# Side-chain edits in a minibinder against a Nocardia recombinase-domain protein

The target was a resolvase/invertase-type recombinase catalytic domain-containing protein from *Nocardia cyriacigeorgica*, modelled as: MKAVVYLNKSCCAKRRAGFEMEARAFAARRGYSVARTVIESDSDVLPWLLVKVQQLEVSAIVTPSLDHLAHRAQDVLARCDLLVVHPAGYLPRGTRLALLHPGGDA

The starting 72-residue minibinder was: NSKYVRVRFGGMVLLLSKEQFKKFARFQRESGDLSPEDKEELKAAYRAFLEENGYSEEEIEEEMKELEEILN

Predicted structure:
């Protein structure tokens, strides 16, 4: 099964390499082959990645935490599985997300 | 009339179908991070789902046994 590691640079501060290594190890321990890491910076690359996920038969996107995806986690889950490192979790494709508390902090 | 098992995860609520919930639960067990409290939360969420969807007590017992096997 293939995976792509996705990082949002705005969530990494000085720890981008550490987050990447941890995410790659997390996926590898669970039998995924990590094809590449994609890092979002000032341009919105996630829509492009989701097209490539379908074309390249990528089974899962792996991210350090849901914060890296912000409001786009639902878009990911419409296309593939999502592996989250912290907290550790596997969200199957099609999983729906809701806020824990309405009106919570942005 | 909830179609979903509702599970707290990462500051969000996951809305999981029955099949998705079992995949999620199996992964959580295999990750080795599942505390006894976390297991009880998953069981409570699943039982609530089964009750809300009109499962008989006999069907609920069967489903909860399957979940126990996944979590153990």
């Amino acid at each position: 099964m293939k995976a792509v590691v996705y990082l949002n640079k705005s969530c990494c501060a000085k720890r981008r390499a550490g987050f990447e290594m941890e995410a790659r190890a997390f996926a590898a321990r669970r039998g995924y082959s990590v094809a590449r890491t994609v890092i979002e910076s000032d341009s919105d690359v996630l829509p492009w990645l989701l097209v490539k996920v379908q074309q390249l038969e990528v089974s899962a996107i792996v991210t350090p935490s849901l914060d890296h995806l912000a409001h786009r986690a639902q878009d990911v889950l419409a296309r593939c599985d999502l592996l989250v490192v912290h907290p550790a979790g596997y969200l199957p494709r099609g999983t729906r997300l809701a806020l824990l508390h309405p009106g919570g902090d942005a | 009339n909830s179609k979903y098992v509702r599970v707290r995860f990462g500051g969000m609520v996951l809305l999981l179908s029955k099949e998705q919930f079992k995949k999620f639960a199996r992964f959580q067990r295999e990750s080795g991070d599942l505390s006894p409290e976390d297991k009880e939360e998953l069981k409570a969420a699943y039982r609530a789902f089964l009750e809300e969807n009109g499962y008989s007590e006999e069907e609920i017992e069967e489903e909860m046994k399957e979940l126990e096997e996944i979590l153990n």

The site comprised a target strand bearing Arg96 to Leu99, a largely nonpolar patch around Leu66, Val84 and Leu91, and the loop from Pro92 to Thr95. The binder's second strand paired with the target strand, its first strand met the patch, and its first helix reached from the loop to target Arg30.

All structures and outcomes described here were computed, not measured. Each design edited the parent sequence, meaning the best one found up to that point.

## 1. L14Y

The model suggested that L14Y left affinity far lower than before. Leu14, in the binder's second strand, lay against target Leu91 and Thr95. Tyrosine also reached target Leu66, Leu77 and Leu97, but binder Tyr4, Arg8 and Met12 lost contacts. The rigid ring may have shifted the binder's seating. The edit was dropped.

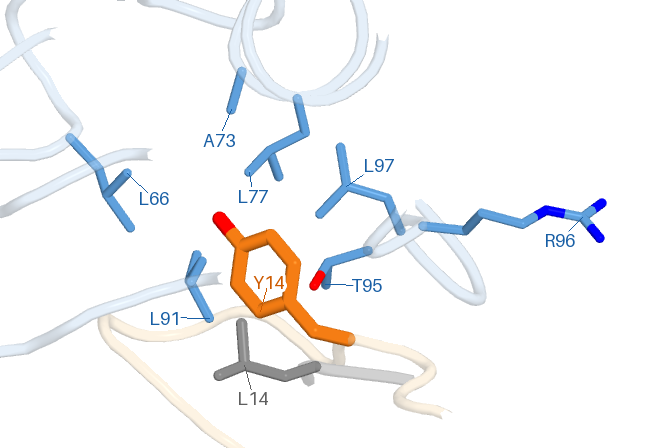
L14Y, with the old side chain in gray, the new one in orange and target residues, including Leu66, Leu91 and Thr95, in blue. In every panel, a dashed line is a polar contact in that particular model; a bond that most other predictions lack is treated as absent in the text.

## 2. L16M

According to the structural model, L16M increased binding. Both side chains rested on target Thr95 from the binder's second strand, so the contacts did not explain the gain, although flexible methionine may have fitted more closely. The edit entered the parent sequence.

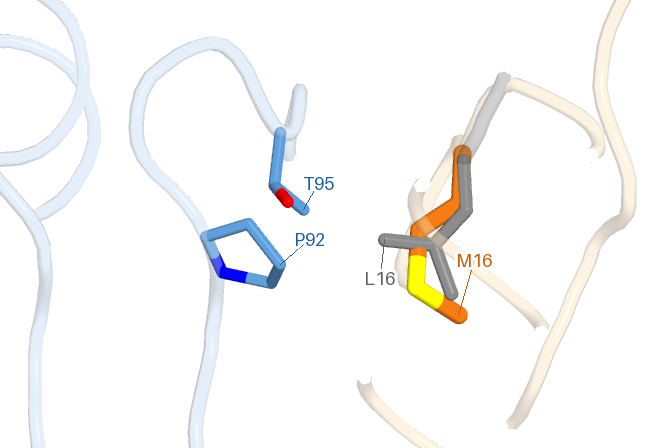
L16M beside target Pro92 and Thr95.

## 3. M12I

Variant M12I was predicted to bind about as well as the parent sequence. Met12, in the binder's second strand, touched target Leu66, Leu97, Ala98 and Leu99. Isoleucine kept the first two and reached target Leu100, apparently an even trade of nonpolar surface. Methionine was retained.

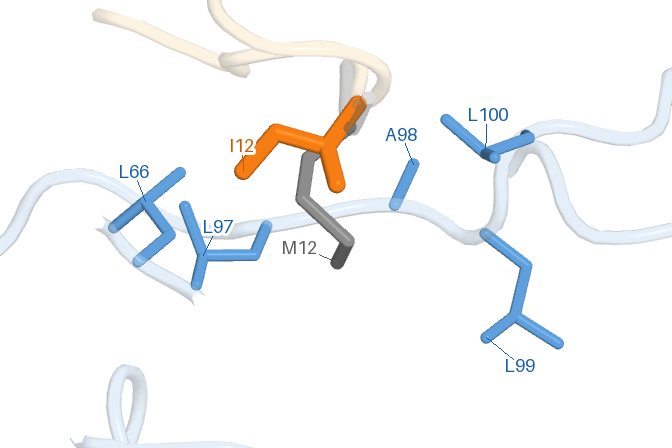
M12I with target Leu66 and Leu97 to Leu100.

## 4. Q20Y

The predicted consequence of Q20Y was greatly weakened binding. Gln20, in the binder's first helix, had touched target Pro92 and hydrogen-bonded to the Arg93 backbone. The variant could not be placed reliably, perhaps because a bulky ring could not stand in for the amide beside this loop. It was discarded.

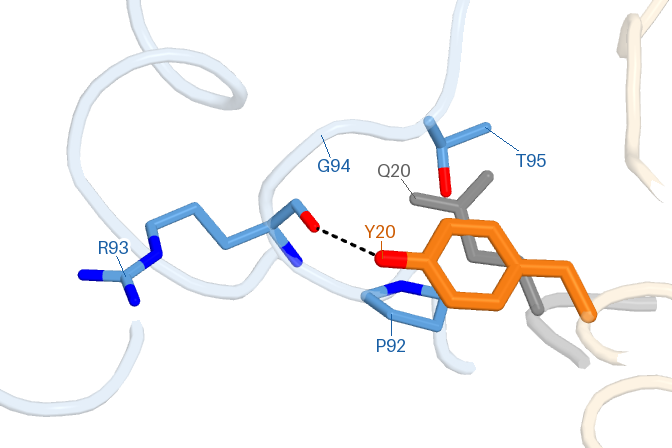
Q20Y at target residues Pro92 to Thr95.

## 5. F9M

F9M was computed to be strongly unfavorable for binding. Phe9, in the binder's first strand, covered target Leu66, Val84, Pro87, Ala88, Gly89 and Leu91. Methionine lost Leu66 and Ala88, suggesting that a narrow chain filled the patch less well than a flat ring. Phenylalanine stayed.

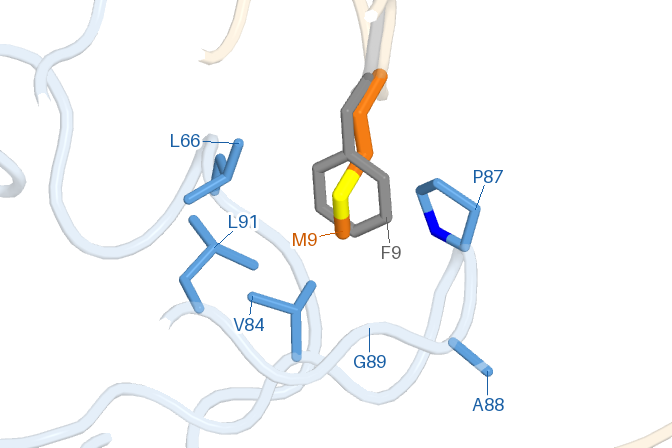
F9M among target Leu66, Val84, Pro87 and Leu91.

## 6. M16Y

Under M16Y, modelled affinity moved sharply downward. Tyrosine kept the contact with target Thr95 and added Pro92, while binder Gln20 lost its hold on target Pro92 and the Arg93 backbone. The ring may have crowded that glutamine off the loop. The edit was rejected.

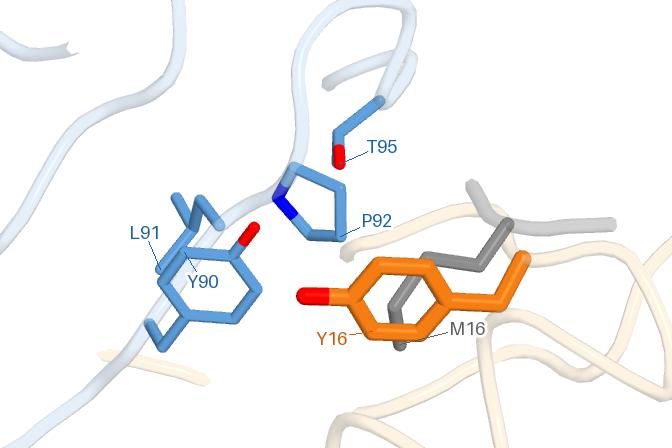
M16Y near target Tyr90, Leu91, Pro92 and Thr95.

## 7. F9L

The model suggested that F9L left affinity much lower. Of the target patch covered by binder Phe9, leucine touched only Pro87. Hydrophobicity alone appeared insufficient without the ring's breadth and reach, and the parent sequence stood.

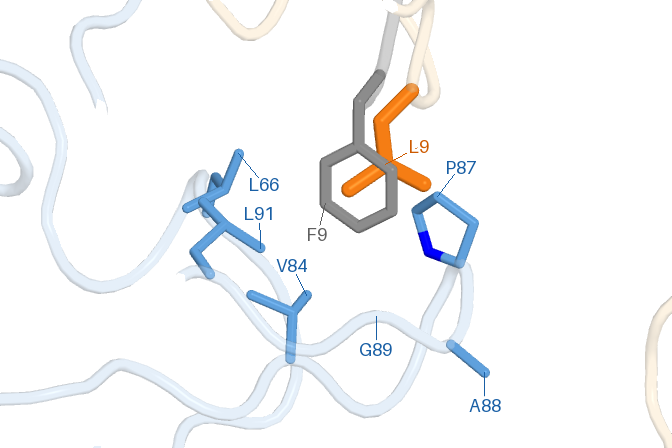
F9L with target Leu66, Val84, Pro87 and Leu91.

## 8. G11M

According to the structural model, G11M left binding essentially unaffected. Gly11, in a binder loop, only grazed target Leu100, whereas methionine formed a backbone hydrogen bond with it. The added side chain found no packing partner, which may explain the lack of gain. The edit was not kept.

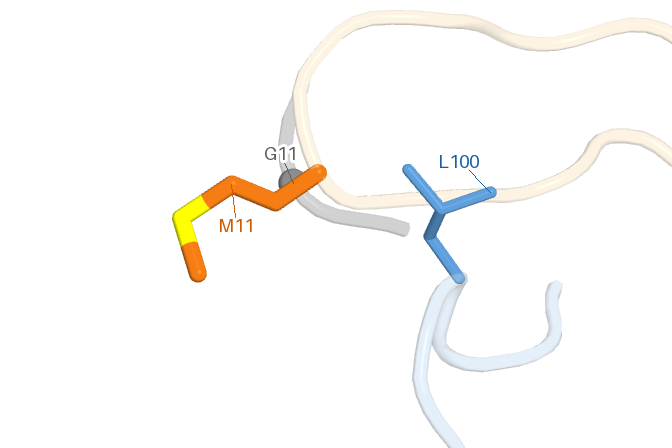
G11M beside target Leu100.

## 9. R8N

In the prediction, variant R8N behaved much like the parent sequence. Arg8, in the binder's first strand, leaned on target Leu100, which the shorter asparagine scarcely reached. That contact therefore seemed to contribute little. Arginine remained.

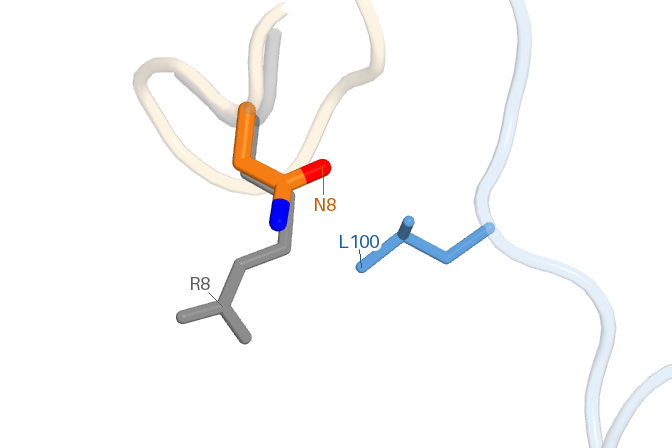
R8N next to target Leu100.

## 10. M16E

The computed consequence of M16E was severely weakened binding. Binder Met16 had rested on target Thr95, but the variant gave no dependable bound arrangement. Removing water from a carboxylate is costly, which plausibly disfavored glutamate at this packed position. It was discarded.

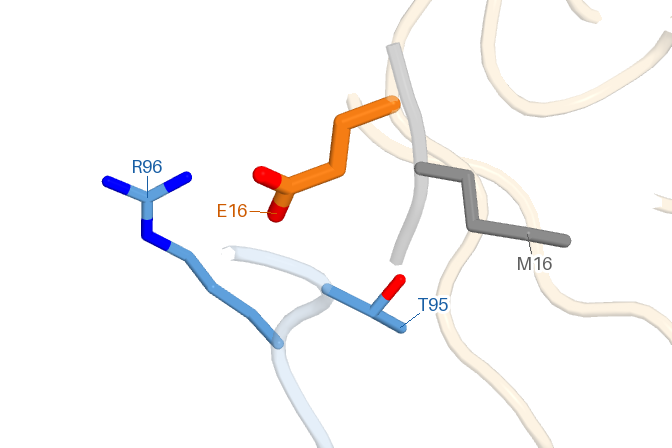
M16E laid onto the parent sequence's pose, near target Thr95 and Arg96.

## 11. F9K

F9K was predicted to be highly unfavorable for binding. Lysine gave up the packing of binder Phe9 and merely brushed target Ala88, while contacts shifted elsewhere. A flexible, charged chain was probably ill suited to the nonpolar patch. The edit was dropped.

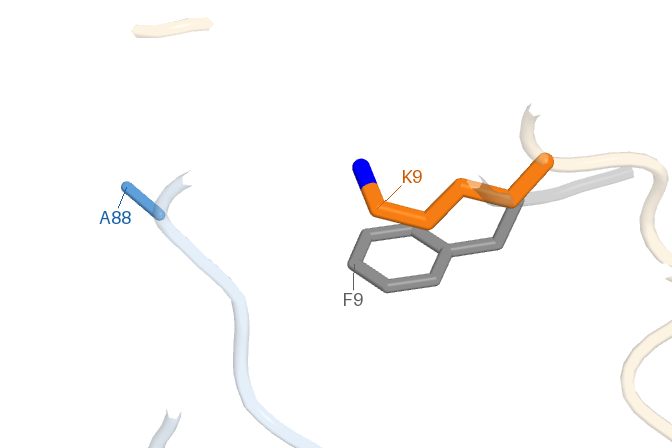
F9K near target Ala88, with the old binder laid onto the new pose.

## 12. L14R

Under L14R, predicted affinity moved upward. Arginine preserved leucine's packing against target Leu91 and Thr95 and added a hydrogen bond to the Tyr90 backbone. Unlike tyrosine, it offered a flexible stem with a hydrogen-bonding tip, which may have suited this space. Binder Gly11 also gained a backbone bond to target Leu100, and packing elsewhere was partly rearranged. The edit joined L16M in the parent sequence.

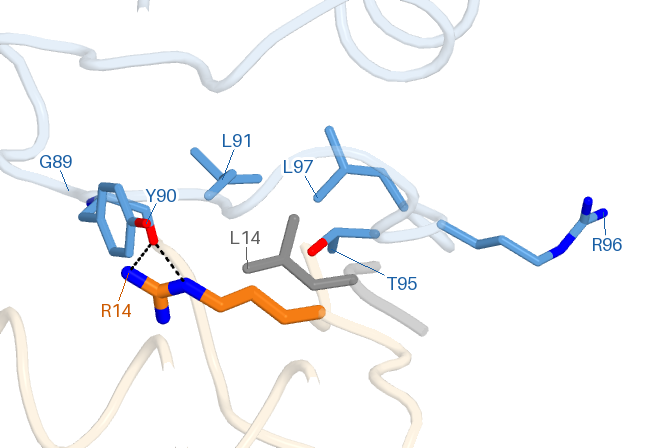
L14R with target Tyr90, Leu91 and Thr95.

## 13. Q28M

The model suggested that Q28M left affinity far lower. At this position in the binder's first helix, both side chains only skimmed target Tyr90, so local contacts offered no explanation. Binder Gln20 lost its hydrogen bond and packing with target Gly94, hinting at an indirect effect. Glutamine was retained.

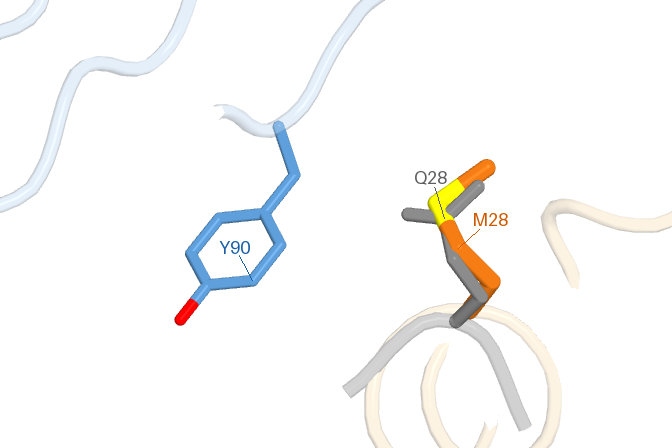
Q28M beside target Tyr90.

## 14. D33L

According to the structural model, D33L greatly decreased binding. Asp33, in a binder loop, had formed a salt bridge with target Arg30. The variant's placement was uncertain, but leucine could not supply that charge pairing, a likely cause of the decline. The edit was rejected.

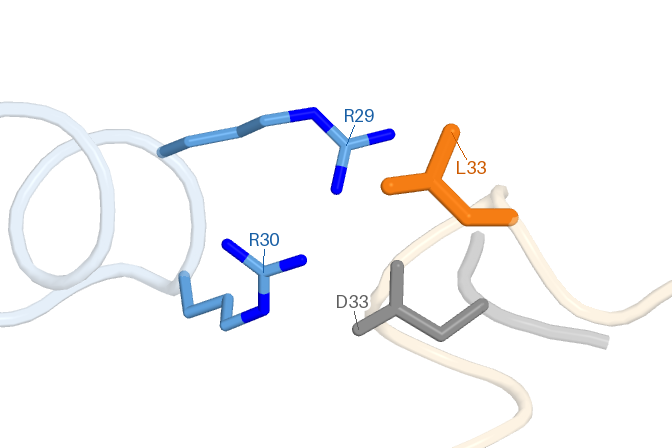
D33L laid onto the parent sequence's pose, near target Arg29 and Arg30.

## 15. M12Q

Variant M12Q was modelled as a badly compromised binder. Methionine had contacted target Leu97, Ala98 and Leu99, whereas glutamine kept only Leu97. Binder Gly11 and Arg14 also lost their hydrogen bonds to the target backbone. Since isoleucine had been tolerated, polarity was the probable problem. Methionine stayed.

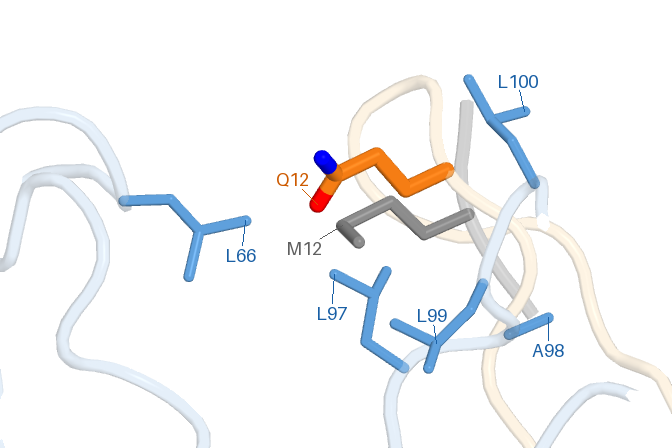
M12Q with target Leu66 and Leu97 to Leu100.

## 16. V13I

V13I was computed to be roughly neutral for binding. In the binder's second strand, isoleucine preserved valine's backbone bond to target Ala98 and its contact with Leu100. Both β-branched residues suit strands, and added packing against target Ala98 brought no evident benefit. Valine was retained.

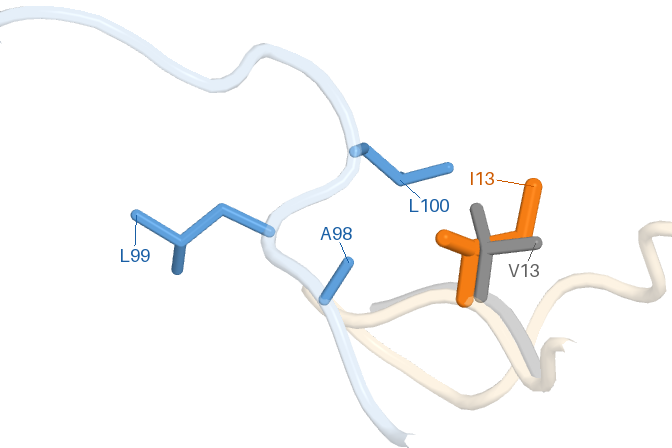
V13I alongside target Ala98, Leu99 and Leu100.

## 17. L15Y

Under L15Y, modelled affinity moved downward. Like Leu15 in the binder's second strand, tyrosine made a backbone bond to target Arg96 and lay against Arg96 and Ala98. The unchanged contacts did not account for the loss. The edit was dropped.

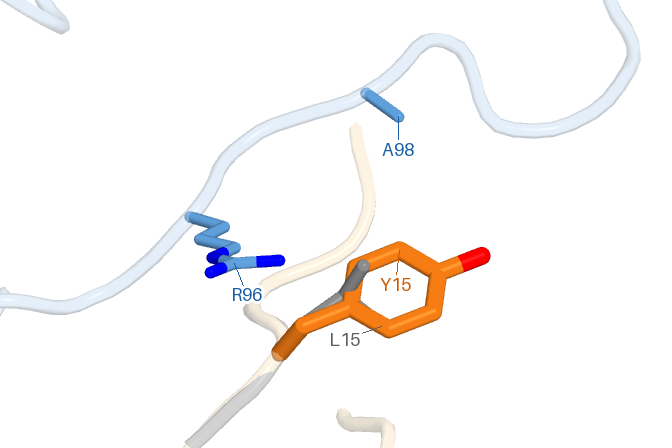
L15Y beside target Arg96 and Ala98.

## 18. K23Y

The model suggested that K23Y left affinity far below that of the parent sequence. There, Lys23 in the binder's first helix formed a salt bridge with target Asp81. No reliable complex emerged with tyrosine, possibly because the complementary charge was gone. Lysine was kept.

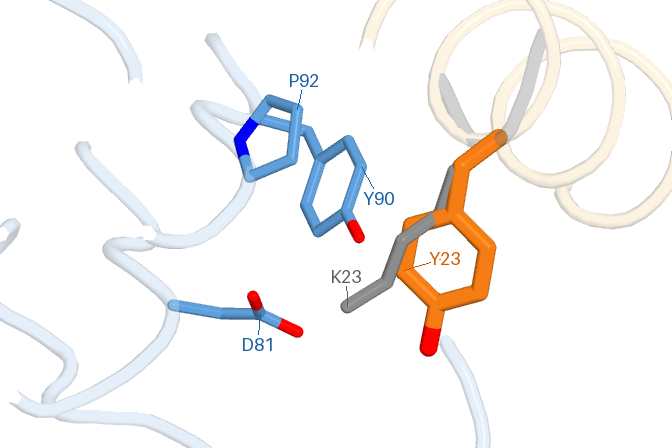
K23Y laid onto the parent sequence's pose, near target Asp81, Tyr90 and Pro92.

## The best design and the target's preferences

The best design carried L14R and L16M and was predicted to bind far better than the start, with a confidently modelled interface. Its sequence was: NSKYVRVRFGGMVRLMSKEQFKKFARFQRESGDLSPEDKEELKAAYRAFLEENGYSEEEIEEEMKELEEILN

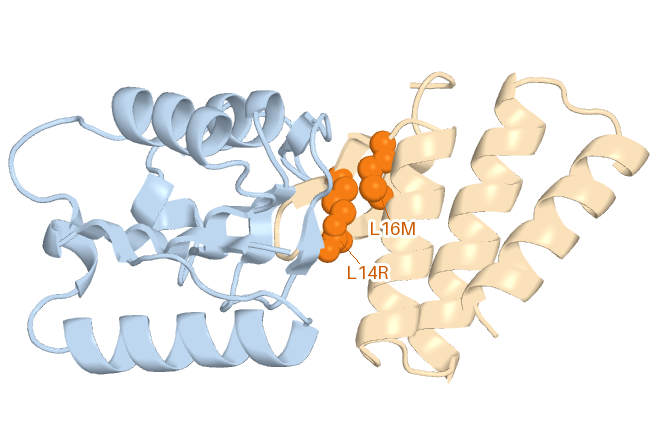
The final complex, with the target in pale blue, the binder in pale orange and the side chains from L14R and L16M as orange spheres.

The predictions favored a binder whose Gly11, Val13 and Leu15 paired through the backbone with target Leu100, Ala98 and Arg96. Along that binder segment, they preferred nonpolar methionine or isoleucine at 12, valine or isoleucine at 13, arginine at 14, leucine at 15 and methionine at 16. Over the target patch around Val84 and Leu91, binder Phe9 outperformed every replacement tried.

Beyond the strands, the predictions favored binder Gln20 for hydrogen bonding to the target loop, and binder Lys23 and Asp33 as charge partners for target Asp81 and Arg30. Binder Gln28 was also preferred, for less obvious reasons, while positions 8 and 11 each tolerated the one edit tried. The predictions argued against removing the ring at binder position 9, giving up either salt bridge, and placing glutamine at 12, glutamate at 16 or tyrosine at 14, 15, 16, 20 or 23.